# Redesigning a nanobody against bacterial N-acetylglutamate synthase

An arginine stands on a strand of this target, a bacterial N-acetylglutamate synthase (possibly just one domain of it), offering both a positive tip and a long stem to pack against.

Target sequence: MTFALSYDGRRFCGVSNSETGEVSDQTVFHYFQDGDILRADYAGGDVLRGTMIGLVLPDGGLEFHYQHLNRAREVRIGRCVSRPEILPDGRIRLHESWQWLDGDRQTGTSVVEELPGS

Starting nanobody: QVQLVESGGGVVQPGRSLRLSCAASGSFSSINIMGWYRQAPGKQRELVASIFVPDGFTNYADSVKGRFTISRDNSKNTMYLQMNSLKPEDTAVYYCYANVYYRDSSGRNEVEKYWGQGTQVTVSS

Predicted complex (target, then binder):
């Protein structure tokens, strides 16, 4: 299987989010990839500690579950589909459609964008 | 633009079944999530069921789990909600929604949410 993109070792931050989302521009993500398995850790803003696990699709999109501890010390659980945009400088912007899997199960959208390289 | 067309609502007695349909049409790159929300008078719109289109992962409100089933016909961009064992508290306007992704040759990339017009479901003796 050949993947369009590799997410391994890339860092992202929040750009925008729906009102019911908890990720913000202070939230930083560290993505890792092993074959088609995606994982990530994230924290910042309203998120104390978060993790993601899921799959990289053949077209470079992502499907994953996410879970995090928020500032109110509640565990929140959700699922997301991400669609990649390649920026002119080669960085990735992810257009995300998410839904909480707990509580009232609200849906939302967000954008996260790769941080400039080291 | 995406248009969502619902059908299948009506008036039924408690314990009976209905099947709702939602057809998506228009210009888009891909559909990410489709689903059903409902709104009873005086209440906020709430999720009923949703499906993540790429892999078919489904999600249900606790109040309908085990009674309602969401499904999708990939070839027609049509989603269904089978509603069994209907109860008076299921009475509401049911809205189809879709979350779609656009990628065009101008370099635009965006996710947009779309709603149908709603279809009334009434469960009463």
């Amino acid at each position: 299987m050949t993947f369009a993109l590799s997410y391994d070792g890339r860092r992202f931050c929040g750009v925008s989010n729906s009102e019911t989302g908890e990720v913000s521009d202070q939230t930083v993500f560290h993505y890792f990839q092993d074959g088609d398995i995606l994982r990530a850790d994230y924290a910042g803003g309203d998120v104390l500690r978060g993790t993601m696990i899921g799959l990289v699709l053949p077209d470079g999109g992502l499907e994953f579950h996410y879970q995090h501890l928020n500032r109110a010390r509640e565990v929140r659980i959700g699922r997301c589909v991400s669609r990649p945009e390649i920026l002119p400088d080669g960085r990735i912007r992810l257009h995300e459609s998410w839904q909480w899997l707990d509580g009232d199960r609200q849906t939302g959208t967000s954008v996260v964008e790769e941080l400039p390289g080291s | 633009q995406v248009q969502l067309v619902e059908s299948g609502g009506g008036v039924v007695q408690p314990g009976r079944s209905l099947r709702l349909s939602c057809a998506a049409s228009g210009s888009f790159s891909s559909i990410n999530i489709m689903g059903w929300y409902r709104q009873a008078p005086g209440k906020q719109r709430e999720l009923v069921a949703s499906i993540f289109v790429p892999d078919g992962f489904t999600n249900y409100a606790d109040s309908v789990k085990g009674r309602f089933t969401i499904s999708r016909d990939n070839s027609k961009n049509t989603m269904y909600l089978q509603m069994n064992s209907l109860k008076p508290e299921d009475t509401a306007v049911y809205y189809c929604y879709a979350n779609v992704y656009y990628r065009d040759s101008s370099g635009r990339n965006e996710v947009e949410k779309y709603w149908g017009q709603g279809t009334q479901v009434t469960v009463s003796s």

That arginine is the target's R83. Residues are numbered sequentially along each chain, with no antibody scheme. All structures and binding effects here are computed, and none is measured at the bench. Each step changes the binder's parent sequence, the best design so far, and is compared with it.

## 1. Positions 32 and 101

The changes are N to Q at position 32 in CDR1 and Y to F at position 101 in CDR3. N32 hydrogen-bonds to target R83 and S97 and rests on V81, while Y101 lies against target R83 and H95.

Predicted affinity is far lower, and the model finds no reliable pose. Glutamine may overreach asparagine's partners, but the changes cannot be separated. Neither is kept.

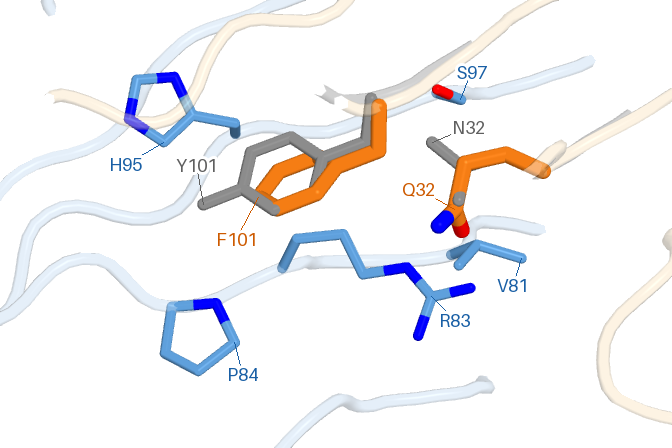
N to Q at 32 and Y to F at 101 are overlaid near target V81, R83, H95 and S97, with old side chains gray, new ones orange and target residues blue. These views use one predicted model apiece and draw its polar contacts as dashes; the description keeps to bonds found in a majority of the models.

## 2. Positions 32 and 109

This step makes N to V at position 32, removing the polar partner of target R83 and S97, and N to Y at position 109, where CDR3 meets target E85 and H95.

Computed binding drops sharply, leaving no trustworthy complex. Valine may be too short or tyrosine too bulky. The parent sequence stays.

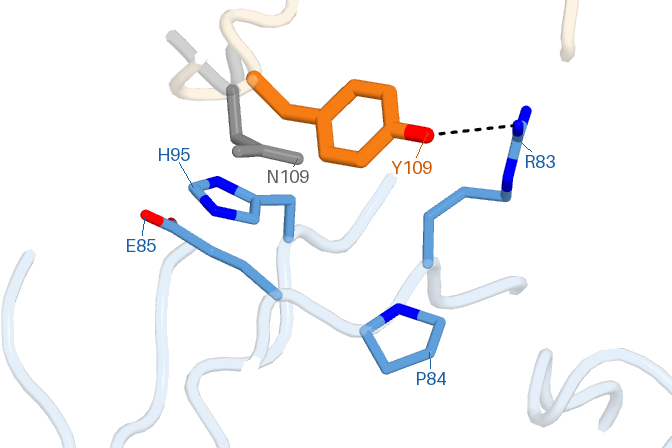
N to Y at 109 is shown beside target R83, P84, E85 and H95.

## 3. Positions 57, 59 and 101

CDR2 takes F to V at position 57 and N to M at position 59, alongside Y to R at position 101. F57 covers target H65, R79 and L101, N59 hydrogen-bonds to target Q99 and R105, and Y101 touches target R83 and H95.

The modelled interaction gets much weaker, with no dependable placement. A lost ring, lost hydrogen bonds or a positive charge beside target R83 could each contribute. All are discarded.

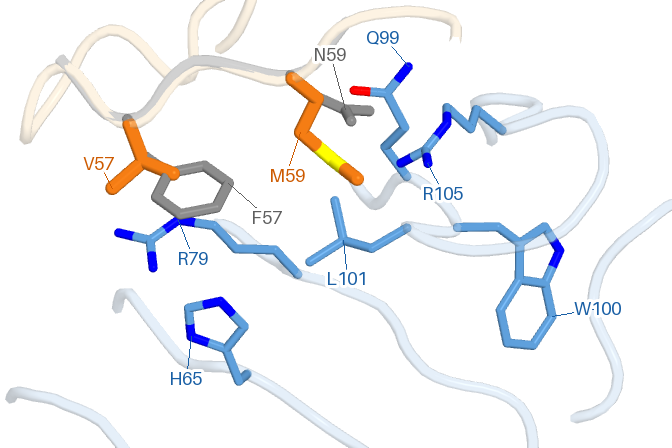
F to V at 57 and N to M at 59 are overlaid near target H65, R79, Q99, L101 and R105.

## 4. Positions 30, 57 and 110

The changes are S to N at position 30, F to M at position 57 and E to N at position 110. S30 only grazes target R83, as E110 does target H95, whereas F57 sits against target H65, R79 and L101.

Predicted affinity falls steeply and the pose becomes uncertain, so nothing is retained. F57 has the most contact to lose, suggesting that flexible methionine replaces a flat ring poorly.

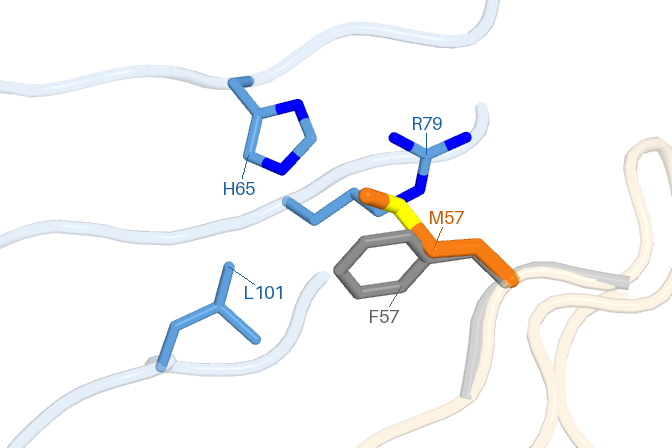
F to M at 57 is overlaid among target H65, R79 and L101.

## 5. Positions 57 and 103

Here F to S at position 57 removes the ring from target H65, R79 and L101. It comes with R to N at position 103, whose arginine hydrogen-bonds to the backbone of target P84.

Computed binding goes far down, without a credible pose, and the parent sequence stands. Valine, methionine and serine at 57 all accompany large losses, which points to a need for the ring, though none is tested alone.

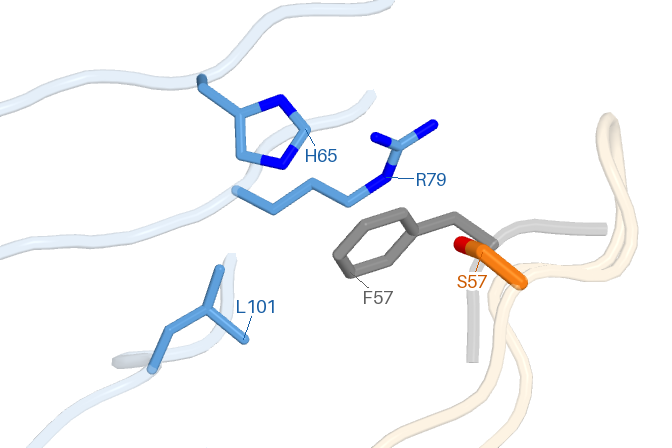
F to S at 57 is shown with target H65, R79 and L101.

## 6. Positions 32 and 109

This step pairs N to L at position 32 with N to S at position 109. N32 hydrogen-bonds to target R83 and S97, and N109 leans on target E85 and H95.

Predicted affinity is higher, and this becomes the parent sequence. L32 gives up the hydrogen bonds but packs against target V81, R83 and S97. S109 keeps its neighbors and adds a backbone hydrogen bond to target H95. Elsewhere, binder Y37 gains a bond to target Q106, while binder Y101 slips off target H95.

Leucine may offer reach that valine lacks without glutamine's polar tip, and small serine may let the backbone approach. Either could explain the gain.

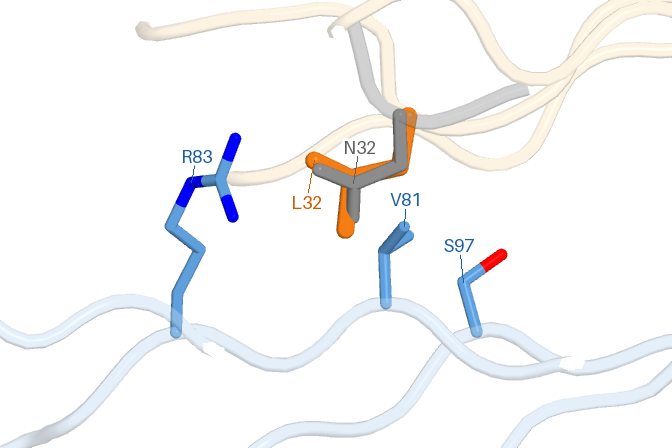
N to L at 32 is shown against target V81, R83 and S97.

## 7. Positions 52 and 99

The changes are F to Q at position 52 in CDR2 and N to L at position 99 in CDR3. F52 spans target R79, C80, V81 and Q99, and N99 hydrogen-bonds to target S97 and the G108 backbone.

The modelled interaction weakens greatly and has no settled geometry. Making a packing residue polar and a hydrogen-bonding residue greasy plausibly mismatches both sites. Both changes are dropped.

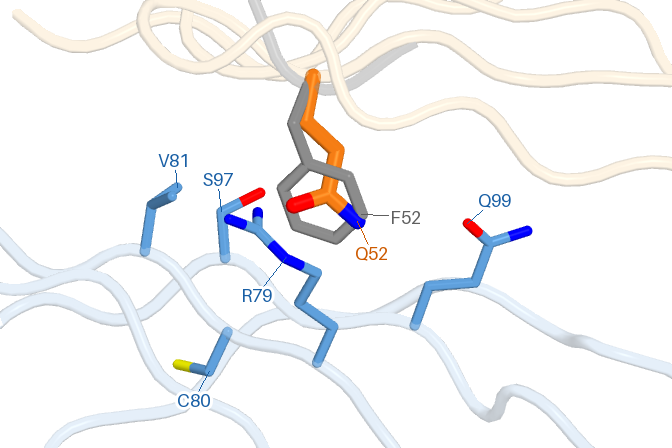
F to Q at 52 is overlaid near target R79, C80, V81 and Q99.

## 8. Positions 32, 55 and 109

L to N at position 32 and S to N at position 109 restore the starting residues, joined by D to S at position 55. L32 touches target V81, R83 and S97, S109 touches target E85 and H95, and D55 forms a salt bridge with target R79.

Predicted affinity is much lower, and the nanobody docks differently. S55 now bonds to target R93 and E113, N109 meets target R11 and V28, and N32 brushes target L115 and P116. Only position 55 differs from the starting design, so its salt bridge probably helps fix the original pose. The variant is set aside.

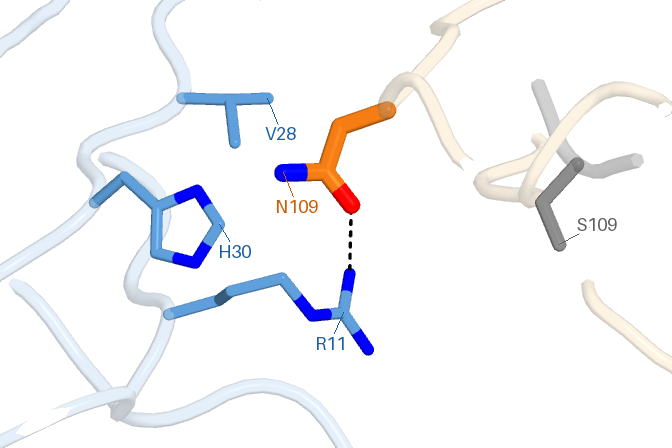
S to N at 109 is shown in an overlay with target R11, V28 and H30.

## 9. Positions 55 and 107

This step makes D to L at position 55 and G to P at position 107. D55 pairs with target R79 but also lies near the like-charged E63, and G107 skims target E85.

Computed binding plunges, and no pose is convincing. Relieving the repulsion may not repay the lost salt bridge, although proline could also distort CDR3. Neither change is kept.

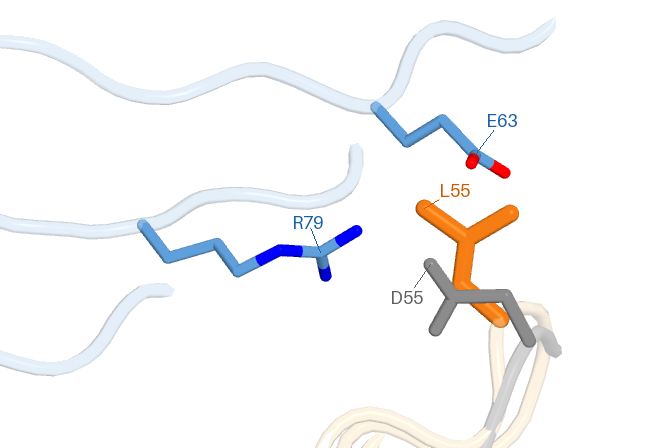
D to L at 55 is overlaid beside target E63 and R79.

## 10. Positions 52 and 54

CDR2 receives F to G at position 52 and P to D at position 54. F52 packs across target R79, C80, V81 and Q99, while P54 hardly reaches target R83.

The predicted loss in affinity is large, with no reliable complex. Glycine likely leaves a gap where the ring sits and loosens the loop, so little can be learned about the aspartate. The parent sequence remains.

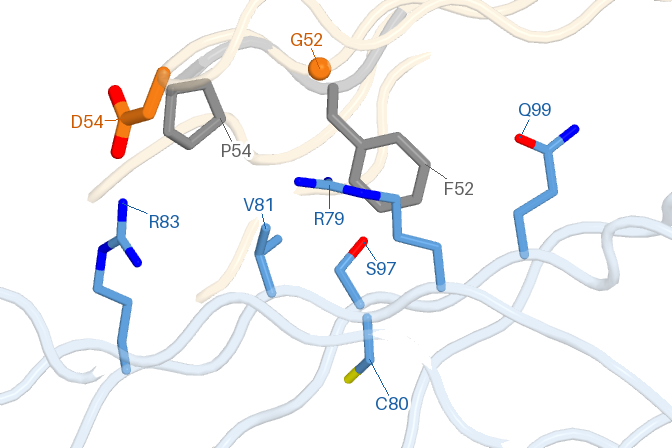
F to G at 52 and P to D at 54 are overlaid near target R79, V81, R83 and Q99.

## 11. Positions 59 and 97

The changes are N to E at position 59 and Y to L at position 97. N59 hydrogen-bonds to target Q99 and R105, and Y97 packs against and bonds to target T107.

Computed binding is about the same. E59 forms a salt bridge with target R105 but loses target Q99. L97 scarcely touches target T107, and binder Y37 trades its bonds to target Q106 and T107 for one to the R105 backbone. Gains and losses seem to cancel, and the parent sequence is unchanged.

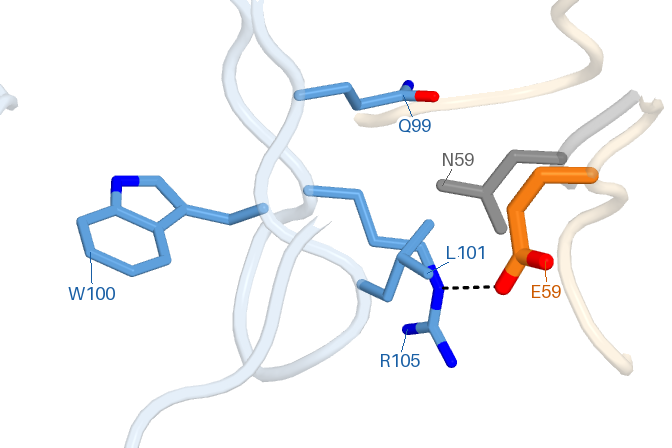
N to E at 59 is shown with target Q99, W100, L101 and R105.

## 12. Positions 108 and 109

CDR3 takes R to L at position 108 and S to T at position 109. R108 lightly touches target E85, and S109 nestles against target E85 and H95.

The modelled interaction is far weaker and its pose unclear. Threonine's branch may crowd the site, or the arginine's charge may matter near target E85, but the contacts do not settle this. Both are dropped.

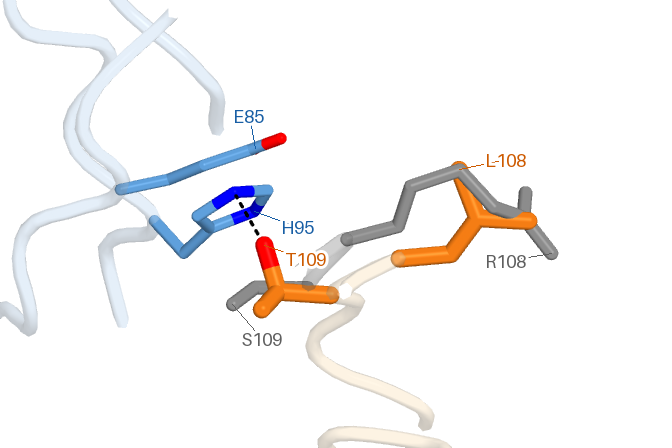
R to L at 108 and S to T at 109 are shown beside target E85 and H95.

## 13. Positions 101 and 110

This step combines Y to F at position 101 with E to K at position 110. Y101 rests on target R83, and E110 grazes target H95.

Computed binding goes up, and both changes enter the parent sequence. F101 packs on target H95 as well as R83, perhaps fitting better without the hydroxyl. K110 remains marginal, though its charge could help at a distance. The same phenylalanine appears in step 1, making Q32 the likelier problem there.

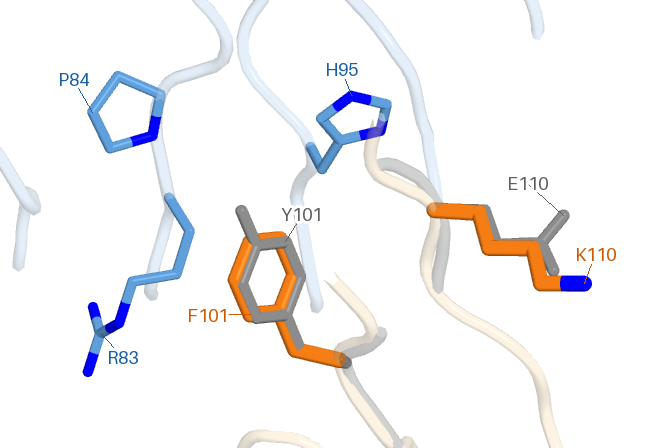
Y to F at 101 and E to K at 110 are shown near target R83, P84 and H95.

## 14. Positions 101 and 110

The changes are F to Y at position 101 and K to Y at position 110. F101 touches target R83 and H95, while K110 only brushes the latter.

Predicted affinity is lower. Y101 loses target H95, and Y110 adds no real contact, consistent with the hydroxyl at 101 hindering the fit. The parent sequence holds.

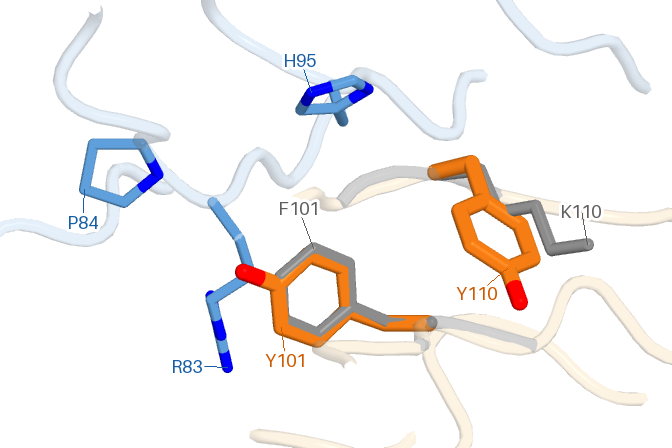
F to Y at 101 and K to Y at 110 are shown near target R83, P84 and H95.

## 15. Positions 101 and 110

F to Y at position 101 now comes with K to V at position 110, replacing the ring on target R83 and H95 and the lysine at H95's edge.

The modelled interaction gets weaker, and the variant is discarded. Y101 again misses target H95, V110 stays peripheral, and binder R103 loses its bond to the target P84 backbone. This supports F101, but both reversions also remove K110, so the credit remains shared.

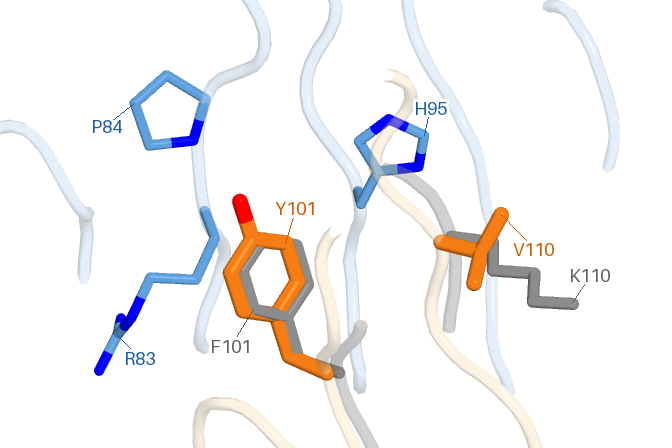
F to Y at 101 and K to V at 110 are shown near target R83, P84 and H95.

## 16. Positions 30, 54 and 99

The changes are S to D at position 30, P to Q at position 54 and N to D at position 99. S30 has no steady contact, P54 skims target E63, V81 and R83, and N99 engages target S97, G108 and T109.

Predicted affinity rises, and all three are carried forward. D30 forms a salt bridge with target R83, while Q54 hydrogen-bonds to that arginine and packs on target L57. D99 keeps target S97 but loses G108 and T109. Surrounding R83 with polar partners plausibly drives the gain, though no change is isolated.

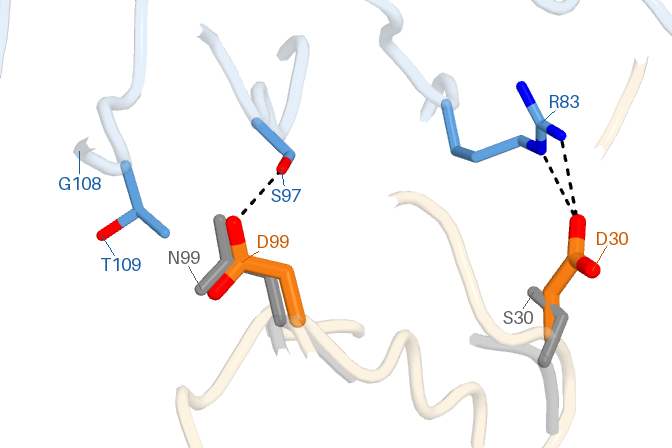
S to D at 30 and N to D at 99 are shown with target R83, S97, G108 and T109.

## What this target wants from a binder

The best design carries the changes from steps 6, 13 and 16. Its modelled interface is confident, and its predicted affinity is far higher than the starting nanobody's.

Final sequence: QVQLVESGGGVVQPGRSLRLSCAASGSFSDILIMGWYRQAPGKQRELVASIFVQDGFTNYADSVKGRFTISRDNSKNTMYLQMNSLKPEDTAVYYCYADVFYRDSSGRSKVEKYWGQGTQVTVSS

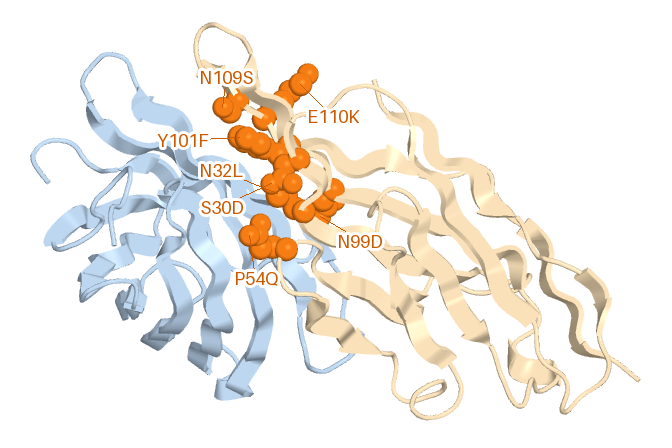
The whole complex is shown with the target pale blue, the binder pale orange and side chains that differ from the start as orange spheres.

The predictions favor addressing both the charge and the stem of target R83, with binder D30 and Q54 as polar partners and L32 and F101 for packing. Around target R79, they favor aromatic rings at binder positions 52 and 57 and an acid at 55. Small S109 suits target H95, and a short polar side chain at binder position 99 suits target S97. Binder N59 and D62 hold target R105, while Y37 and Y97 meet target T107. K110 accompanies a gain without a clear contact to explain it.

The predictions argue against removing the CDR2 rings or the salt bridge at 55, enlarging residue 109, or making residue 99 greasy. Because these changes are tried in combinations, each warning is an inference.